Target, a bacterial glutathione S-transferase domain protein: MDEPIYKILADAAYEAAKSEGRFLGTSDDLRDGFIHFSAGHQVAETLAKHYAGQEDLVLLAIDPNRLGEALKWEESRGGDLFPHLYAPLDLDAIVAEAPLDLDDDNRHILPEGIA

Starting antibody Fv, numbered sequentially along each chain: VH: EVKLHQSGAELVNPGASVKISCKAPGYTITGPFVEWVKQRPGHGLEWIGEIWPLIGDINYNEKFKDKATFTADTSSNTAYMQLSSLTSDDSAVYYCAKNVFIYWGQGTTVTVSS VL: DIELTQSPSSMYASLGERVTITCKASQDIYGLVNWFQQKPGKSPKTLIYHTDELMDGVPSRFSGSGSGQDYSLIISSLEFEDMGIYYCLQYLSKQSTFGGGTKLELK

Predicted complex (target, then binder):
Amino acid sequence: MDEPIYKILADAAYEAAKSEGRFLGTSDDLRDGFIHFSAGHQVAETLAKHYAGQEDLVLLAIDPNRLGEALKWEESRGGDLFPHLYAPLDLDAIVAEAPLDLDDDNRHILPEGIA
Amino acid sequence: EVKLHQSGAELVNPGASVKISCKAPGYTITGPFVEWVKQRPGHGLEWIGEIWPLIGDINYNEKFKDKATFTADTSSNTAYMQLSSLTSDDSAVYYCAKNVFIYWGQGTTVTVSS
Amino acid sequence: DIELTQSPSSMYASLGERVTITCKASQDIYGLVNWFQQKPGKSPKTLIYHTDELMDGVPSRFSGSGSGQDYSLIISSLEFEDMGIYYCLQYLSKQSTFGGGTKLELK
Repeated sequence: MDEPIYKILADAAYEAAKSEGRFLGTSDDLRDGFIHFSAGHQVAETLAKHYAGQEDLVLLAIDPNRLGEALKWEESRGGDLFPHLYAPLDLDAIVAEAPLDLDDDNRHILPEGIA
Repeated sequence: EVKLHQSGAELVNPGASVKISCKAPGYTITGPFVEWVKQRPGHGLEWIGEIWPLIGDINYNEKFKDKATFTADTSSNTAYMQLSSLTSDDSAVYYCAKNVFIYWGQGTTVTVSS
Repeated sequence: DIELTQSPSSMYASLGERVTITCKASQDIYGLVNWFQQKPGKSPKTLIYHTDELMDGVPSRFSGSGSGQDYSLIISSLEFEDMGIYYCLQYLSKQSTFGGGTKLELK
């Protein structure tokens, strides 16, 4: 089985997506023309760099096998490959969700098996 | 900067078809959507529909379902809209847009002769 | 379908005036709203996407706000170049819809 890929999302954005059964992307995703995901090992850094201290976030685990050829692994800043989806995300591809609560040091608490 | 370029103006006879192209030189057309919009003279913007070029998912406005056909050619990095069975009501400027209407083409004027 | 009602349909305003154009949706659209400017004979130009995200190169006198069903485009100090027609669009549903437009003219 291929490892899940992950999306960090505001709770309100996830509610919008659930009302229509699909997710078109965050404002950054729309500007860039694809949905940004993280591999499991990339989640902690993404949270620290882009979401530090933010509340009301959810972590979505996605089955990359449900995304087909629209999923591409492409170089991003820093030279690492990141998963990019050139399509709407069908919510049927989500296999798990977990809240991203903050600990006493204002860092997000990750589910087991991701870090 | 994403720049969408559309094919040139068309003067056509009633009952004919026309095919409008939309491409983004230097970028792939495989973003979330390529959208198509109609604007008749003196009227507002009217959504025709959208195509997801990579896998061919298409959503038409019901009003245009029998009028417009969307295709895309990833090898030429070009999206197309064909308008069929043209009447004077089809005389308009047609726009393509991308990334959920963040970027717009320059428009293609279609004039159906009386 | 999700209907968007723009108000006003047209208006006159003076240079330097604060202008507010509203867009009311028939249901909650979760901030999935874009705003466009169209000058005579030109294609639409995106000013703001996702409620309040200003496009690069758009003057900072433009801003967007709103939530739920109610959204606004604001021009803090009107300039001559701001004349034209303004449209909102919702993209929550698979059937995107435009507002009817607001024509902005100088007094």

All structures and outcomes here came from computational prediction, and none was measured in an experiment.

## Trial 1: VH 31, VL 49 and 93

With VH G31->F and VL Y49->W/S93->G, predicted affinity fell sharply from that of the starting design, the first baseline. Framework residue VL Y49 had rested against target S27 and R31, while VH G31 and VL S93 had only grazed the target. The variant could not be placed reliably, so any crowding by the larger rings remained conjecture.

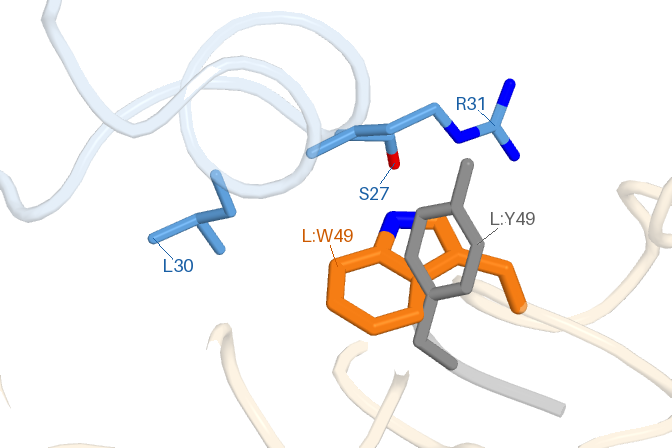
VL Y49->W beside target S27, L30 and R31, with the old side chain gray, the new one orange and target residues blue. In every panel, a dashed line is a polar contact in that particular model; some don't hold up in repeat predictions, and the text doesn't count them.

## Trial 2: VL 55

VL M55->E strengthened predicted binding and became the baseline. The methionine in CDR-L2 had made no lasting contact, whereas glutamate formed a salt bridge with target R31. Pairing that arginine with an opposite charge probably explained the gain, which came despite the loss of a salt bridge between VH E50 and target R22.

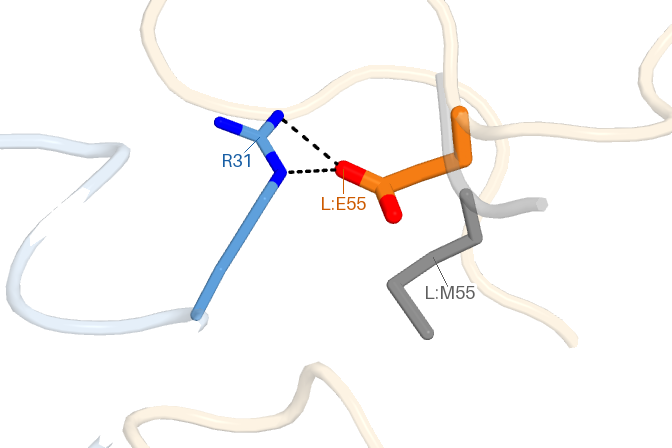
VL M55->E with target R31.

## Trial 3: VH 32, 33 and 99

VH P32->A/F33->I/N99->I made the design far less likely to bind, by the model. VH P32 had lain against target L30 and G33, and VH N99 in CDR-H3 had hydrogen-bonded to the backbone of target L30. An isoleucine side chain cannot make that bond, but with three changes and no dependable structure, the cause stayed open.

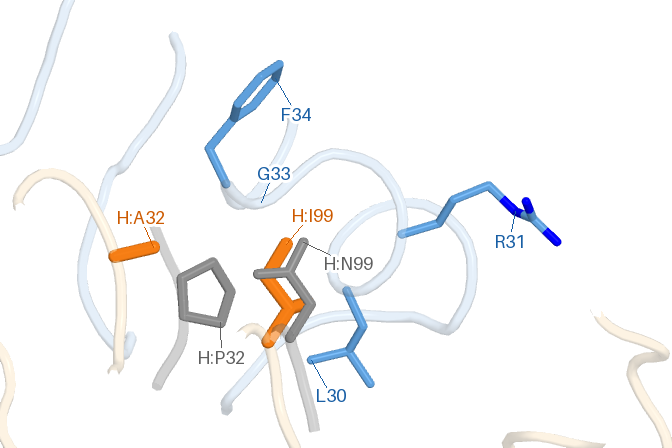
VH N99->I and P32->A near target L30, R31, G33 and F34.

## Trial 4: VH 32

VH P32->G left computed binding essentially unchanged, and the baseline stood. This CDR-H1 position traded the proline's packing for a backbone-to-backbone hydrogen bond with target G33. Glycine has the amide hydrogen that proline lacks, along with more conformational freedom, and the new bond may have roughly offset the lost packing.

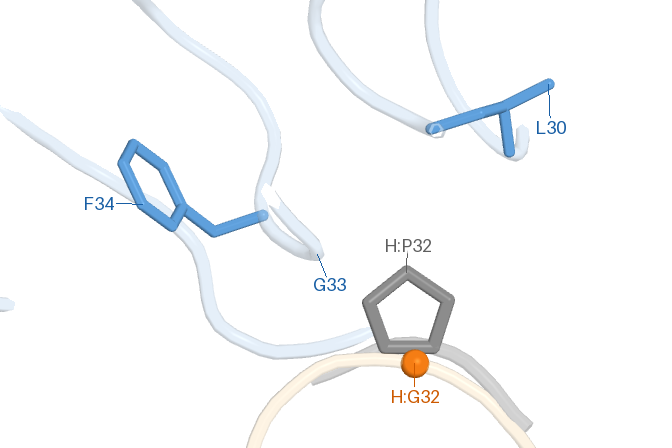
VH P32->G near target L30, G33 and F34.

## Trial 5: VH 31 and 32

Predicted affinity rose with VH G31->R/P32->G, and both substitutions were carried forward. VH G32 again bonded to the backbone of target G33. Where glycine at VH 31 had only brushed the surface, arginine lay along target G33 and Y86 and hydrogen-bonded to the backbone of target D32. Since VH P32->G alone had been neutral, the arginine probably supplied the gain, though it may have needed the neighboring glycine.

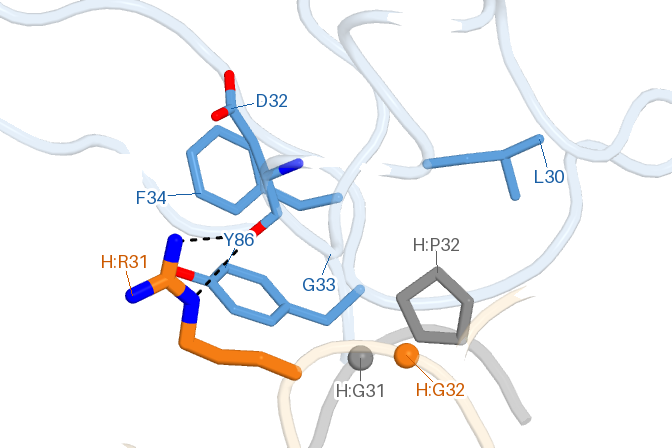
VH G31->R/P32->G among target L30, D32, G33, F34 and Y86.

## Trial 6: VL 30 and 94

VL Y30->M/K94->E was predicted to destabilize the complex severely. VL Y30 in CDR-L1 had covered target E15 and A16 on a helix, and VL K94 in CDR-L3 had leaned on target R22. Glutamate might have seemed a natural partner for that arginine, but no trustworthy arrangement emerged, and the charge reversal could not be separated from the loss of the ring.

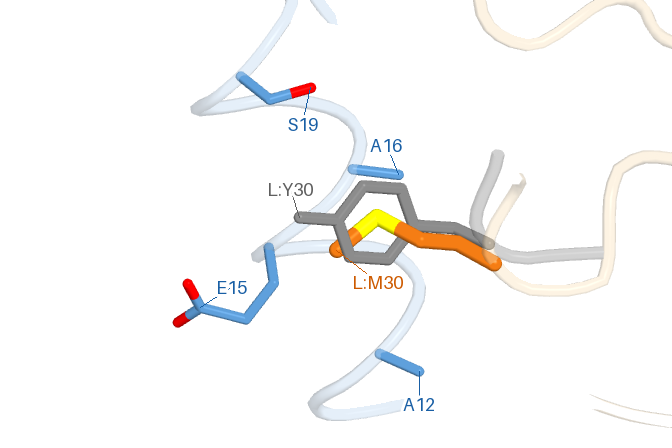
VL Y30->M beside target A12, E15, A16 and S19.

## Trial 7: VH 100

Computed binding went down steeply with VH V100->Q. Both side chains touched target L30, but glutamine set a longer, polar group against the leucine, probably a poorer match than compact, hydrophobic valine. The effect spread beyond CDR-H3: VH G32 lost its backbone bond to target G33, and VH W52 shifted from target L24 toward Y86.

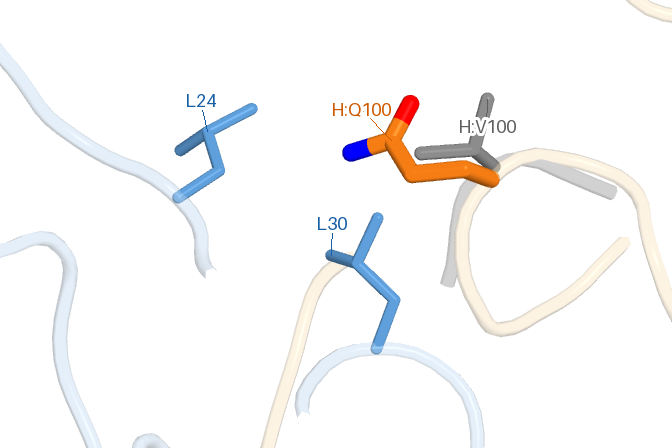
VH V100->Q with target L24 and L30.

## Trial 8: VL 55 and 93

Predicted binding was much weaker with VL E55->D/S93->V. Aspartate kept the negative charge but no longer formed the salt bridge with target R31, presumably because it was one carbon too short. VL Y49 also came away from target S27 and R31. Valine at VL 93 remained marginal to the interface, although a share in the loss could not be excluded.

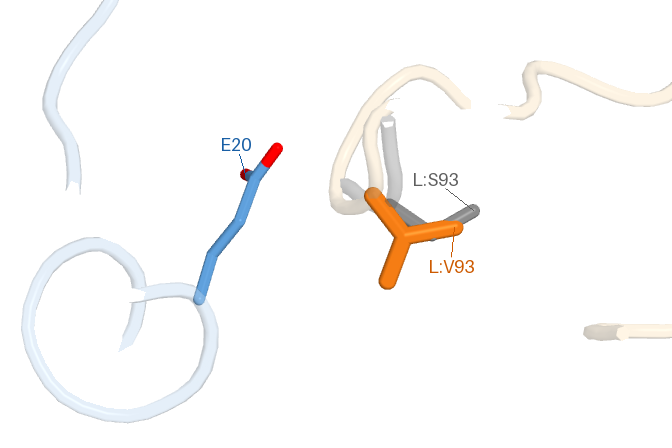
VL S93->V near target E20.

## Trial 9: VH 57

VH D57->E made no appreciable difference to predicted affinity and was not kept. Neither acid engaged the target consistently from this CDR-H2 position. The salt bridge between VH E50 and target R22, which had returned in trial 5, disappeared at no evident cost, suggesting that it contributed little.

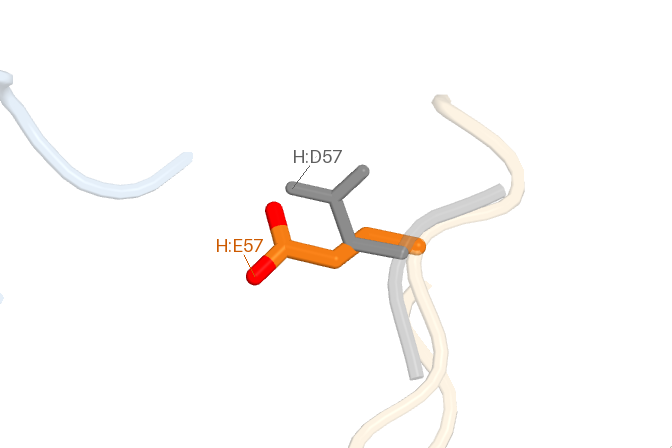
VH D57->E, with no target residue close enough to be drawn.

## Trial 10: VH 54 and 100, VL 32

The model found the design less likely to bind with VH L54->M/V100->Q and VL L32->H. VH M54 preserved the leucine's contacts with target A70 and Y86, and VL H32 only skimmed target A16, as its predecessor had. Given trial 7, VH Q100 against target L30 was the main suspect. The contacts did not explain why the loss was smaller this time.

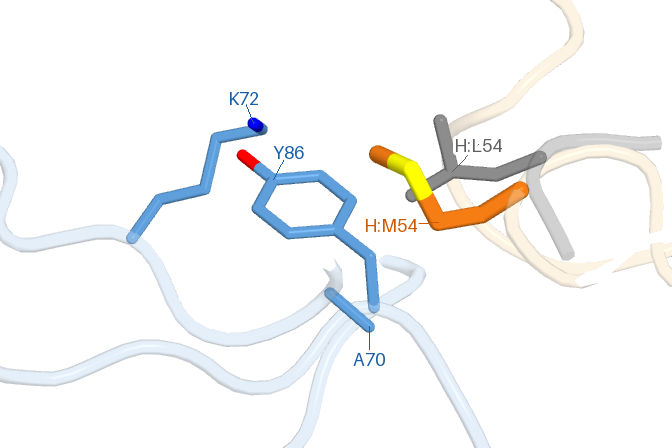
VH L54->M beside target A70, K72 and Y86.

## Trial 11: VH 50, VL 32

VH E50->I with VL L32->G sharply lowered predicted affinity. Both positions lost touch with the target, and VH D57 took over the salt bridge to target R22. More telling, perhaps, VH G32 and N99 lost their hydrogen bonds to the target backbone. Because the VH E50 bridge had seemed dispensable, a disturbance of the surrounding loops was a likelier explanation than the missing charge pair.

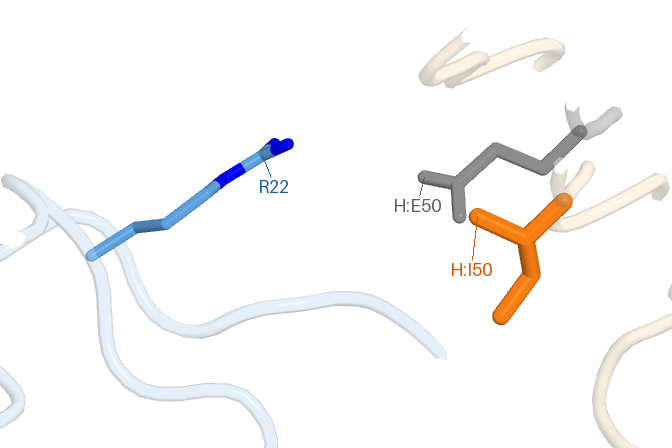
VH E50->I with target R22.

## Trial 12: VH 33, 54 and 57

VH F33->P/L54->M/D57->E was predicted to stabilize the complex, and all three substitutions entered the baseline. Flexible VH M54 kept the contacts with target A70 and Y86 and also reached K72 on a target strand. VH P33 gave up a faint contact with target L30 but may have stiffened CDR-H1. VH E57, neutral by itself earlier, still had no regular partner. The wider methionine contact and the proline were both plausible contributors, but neither was tested alone.

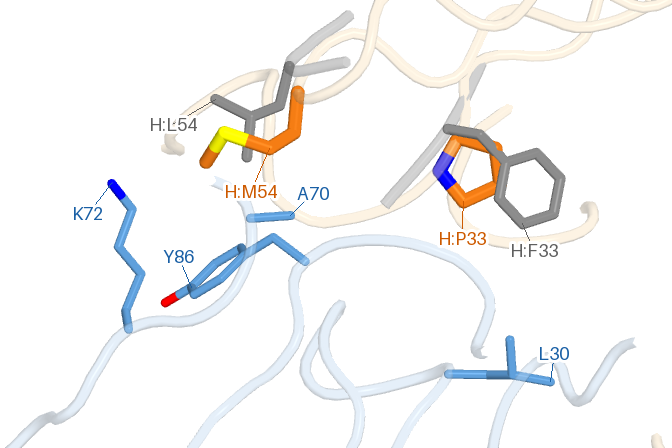
VH L54->M and F33->P with target L30, A70, K72 and Y86.

## Trial 13: VH 32, VL 30 and 55

Computed binding dropped heavily with VH G32->D and VL Y30->R/E55->D. The substitutions struck three separate anchors: the VH G32 bond to target G33, the VL Y30 ring across target E15, A16 and S19, and the VL E55 bridge to target R31. The modelled complex was too uncertain to show which mattered, or whether the new arginine found an acidic partner.

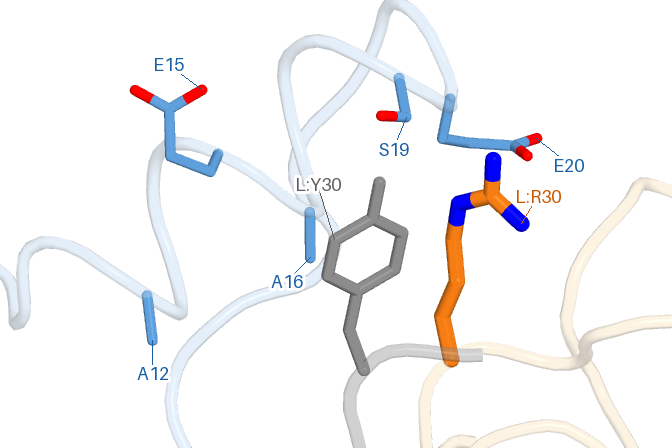
VL Y30->R beside target A12, E15, A16, S19 and E20.

## Trial 14: VH 31

Predicted binding held about level with VH R31->K, and arginine stayed in the baseline. Lysine retained the packing against target G33 and Y86 but lacked the hydrogen bond to the backbone of target D32. That bond therefore appeared optional, with a long, positively charged side chain being sufficient.

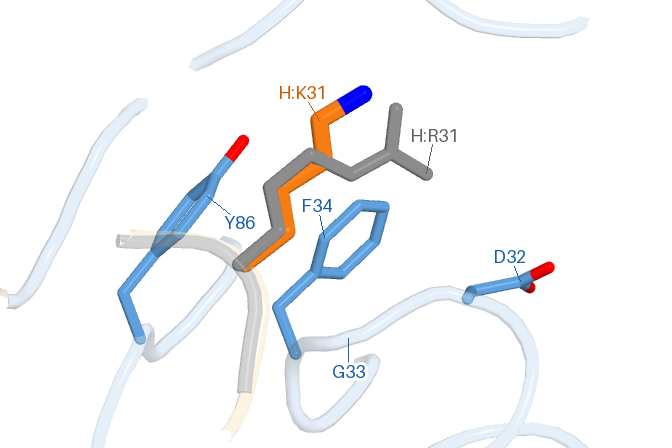
VH R31->K among target D32, G33, F34 and Y86.

## Trial 15: VH 31, VL 32

Predicted affinity fell when VH R31->L was combined with VL L32->F. VH L31 touched target F34 and Y86 but left target D32 and G33. VL F32 pressed more fully on target A16, while VL Y49 lost a hydrogen bond to target R31. Considering how well lysine had served, the loss of length or charge at VH 31 may have mattered, though the phenylalanine could also have been responsible.

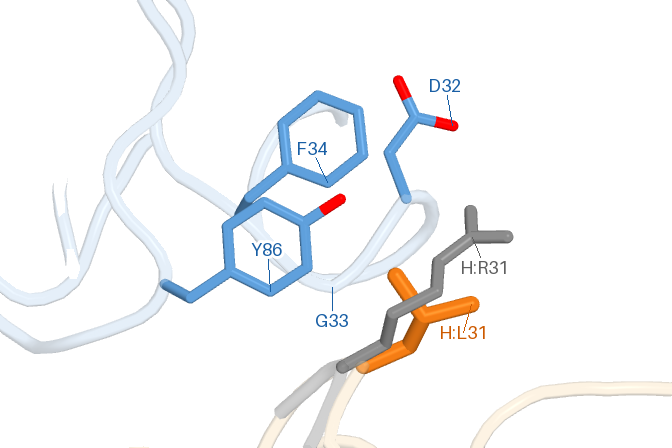
VH R31->L among target D32, G33, F34 and Y86.

## Trial 16: VH 27 and 32, VL 32

VH Y27->S/G32->N together with VL L32->I weakened predicted binding. Serine gave up the tyrosine's light contacts, and isoleucine settled against target A16. VH N32 still hydrogen-bonded to the backbone of target G33, but VH R31 moved off target D32 and G33 toward E74 and the like-charged K72. The added side chain at VH 32 may have displaced its neighbor.

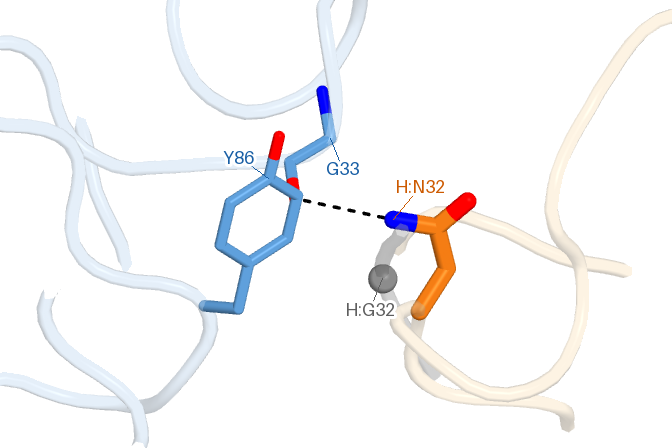
VH G32->N near target G33 and Y86.

## Trial 17: VH 32 and 55, VL 49

By the model, VH G32->Y/I55->D with VL Y49->T left the design much less likely to bind. VH Y32 made broad contact with target L30, G33, F34 and Y86, but its backbone bond to target G33 was gone and VH R31 again swung toward target E74. VH D55 put a charge against nonpolar target A87, and VL T49 scarcely reached target S27 and R31. Any of these could have outweighed the added packing.

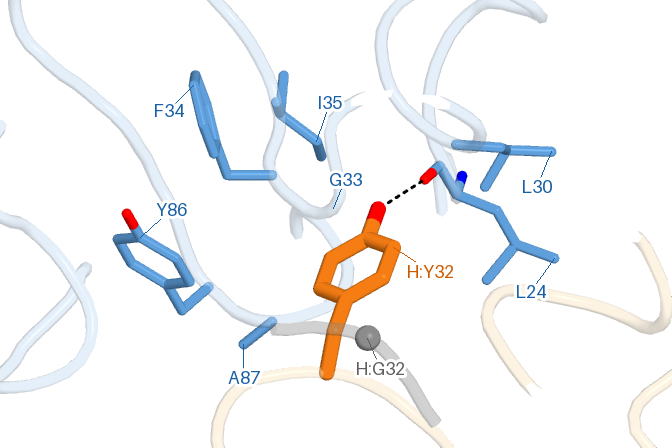
VH G32->Y surrounded by target L24, L30, G33, F34, I35, Y86 and A87.

## Trial 18: VL 32

Computed binding went down with VL L32->P. Leucine had made only glancing contact with target A16, yet its replacement also cost the contacts of VL Y30 with target E15 and VL L92 with target A16, and the hydrogen bond from VL Y49 to target R31. New polar contacts from VH did not compensate. The leucine probably supported its neighbors, or proline distorted CDR-L1.

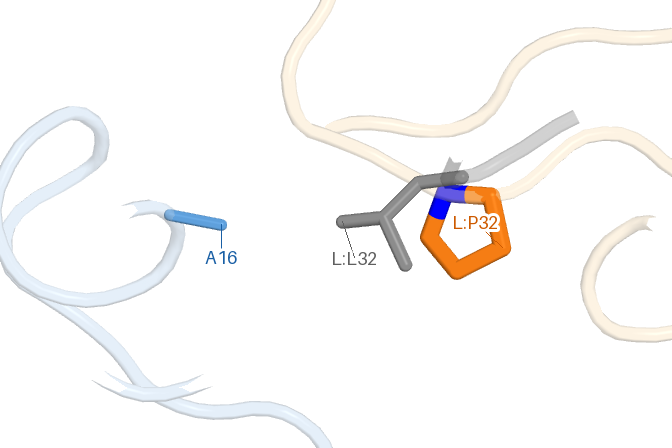
VL L32->P near target A16.

## The resulting design and the target's preferences

The best design came from trial 12 and carried VH G31->R/P32->G/F33->P/L54->M/D57->E and VL M55->E. Its predicted binding was far stronger than the starting design's, and its interface was modelled with confidence.

Final sequence: VH: EVKLHQSGAELVNPGASVKISCKAPGYTITRGPVEWVKQRPGHGLEWIGEIWPMIGEINYNEKFKDKATFTADTSSNTAYMQLSSLTSDDSAVYYCAKNVFIYWGQGTTVTVSS VL: DIELTQSPSSMYASLGERVTITCKASQDIYGLVNWFQQKPGKSPKTLIYHTDELEDGVPSRFSGSGSGQDYSLIISSLEFEDMGIYYCLQYLSKQSTFGGGTKLELK

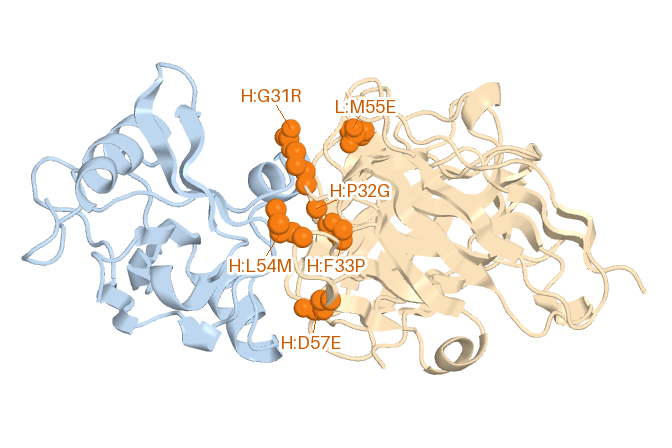
The whole final complex, with the target pale blue, the binder pale orange and side chains that differ from the start as orange spheres.

The predictions favored a binder centered on the target stretch from L30 to G33. Target L30 was best met by hydrophobic VH V100 and I102, with VH N99 bonding to its backbone. Target R31 favored an acid with glutamate's reach at VL 55, accompanied by VL Y49. Around target G33 and Y86, the preferred pairing was arginine or lysine at VH 31 and glycine at VH 32.

Farther out, the favored design placed VH W52, M54 and I55 over the patch formed by target A70, K72 and Y86 to P88. VL Y30 and L92 covered the target helix around A16, with VL L32 apparently supporting them. Salt bridges to target R22 came and went without tracking the outcome.

The clearest changes to avoid, each unfavorable alone in the predictions, were glutamine at VH 100 and proline at VL 32. Evidence from combined substitutions also argued, less firmly, against aspartate at VL 55, large or charged residues at VH 32, hydrophobic residues at VH 31, and replacing VL Y30, L32 or Y49.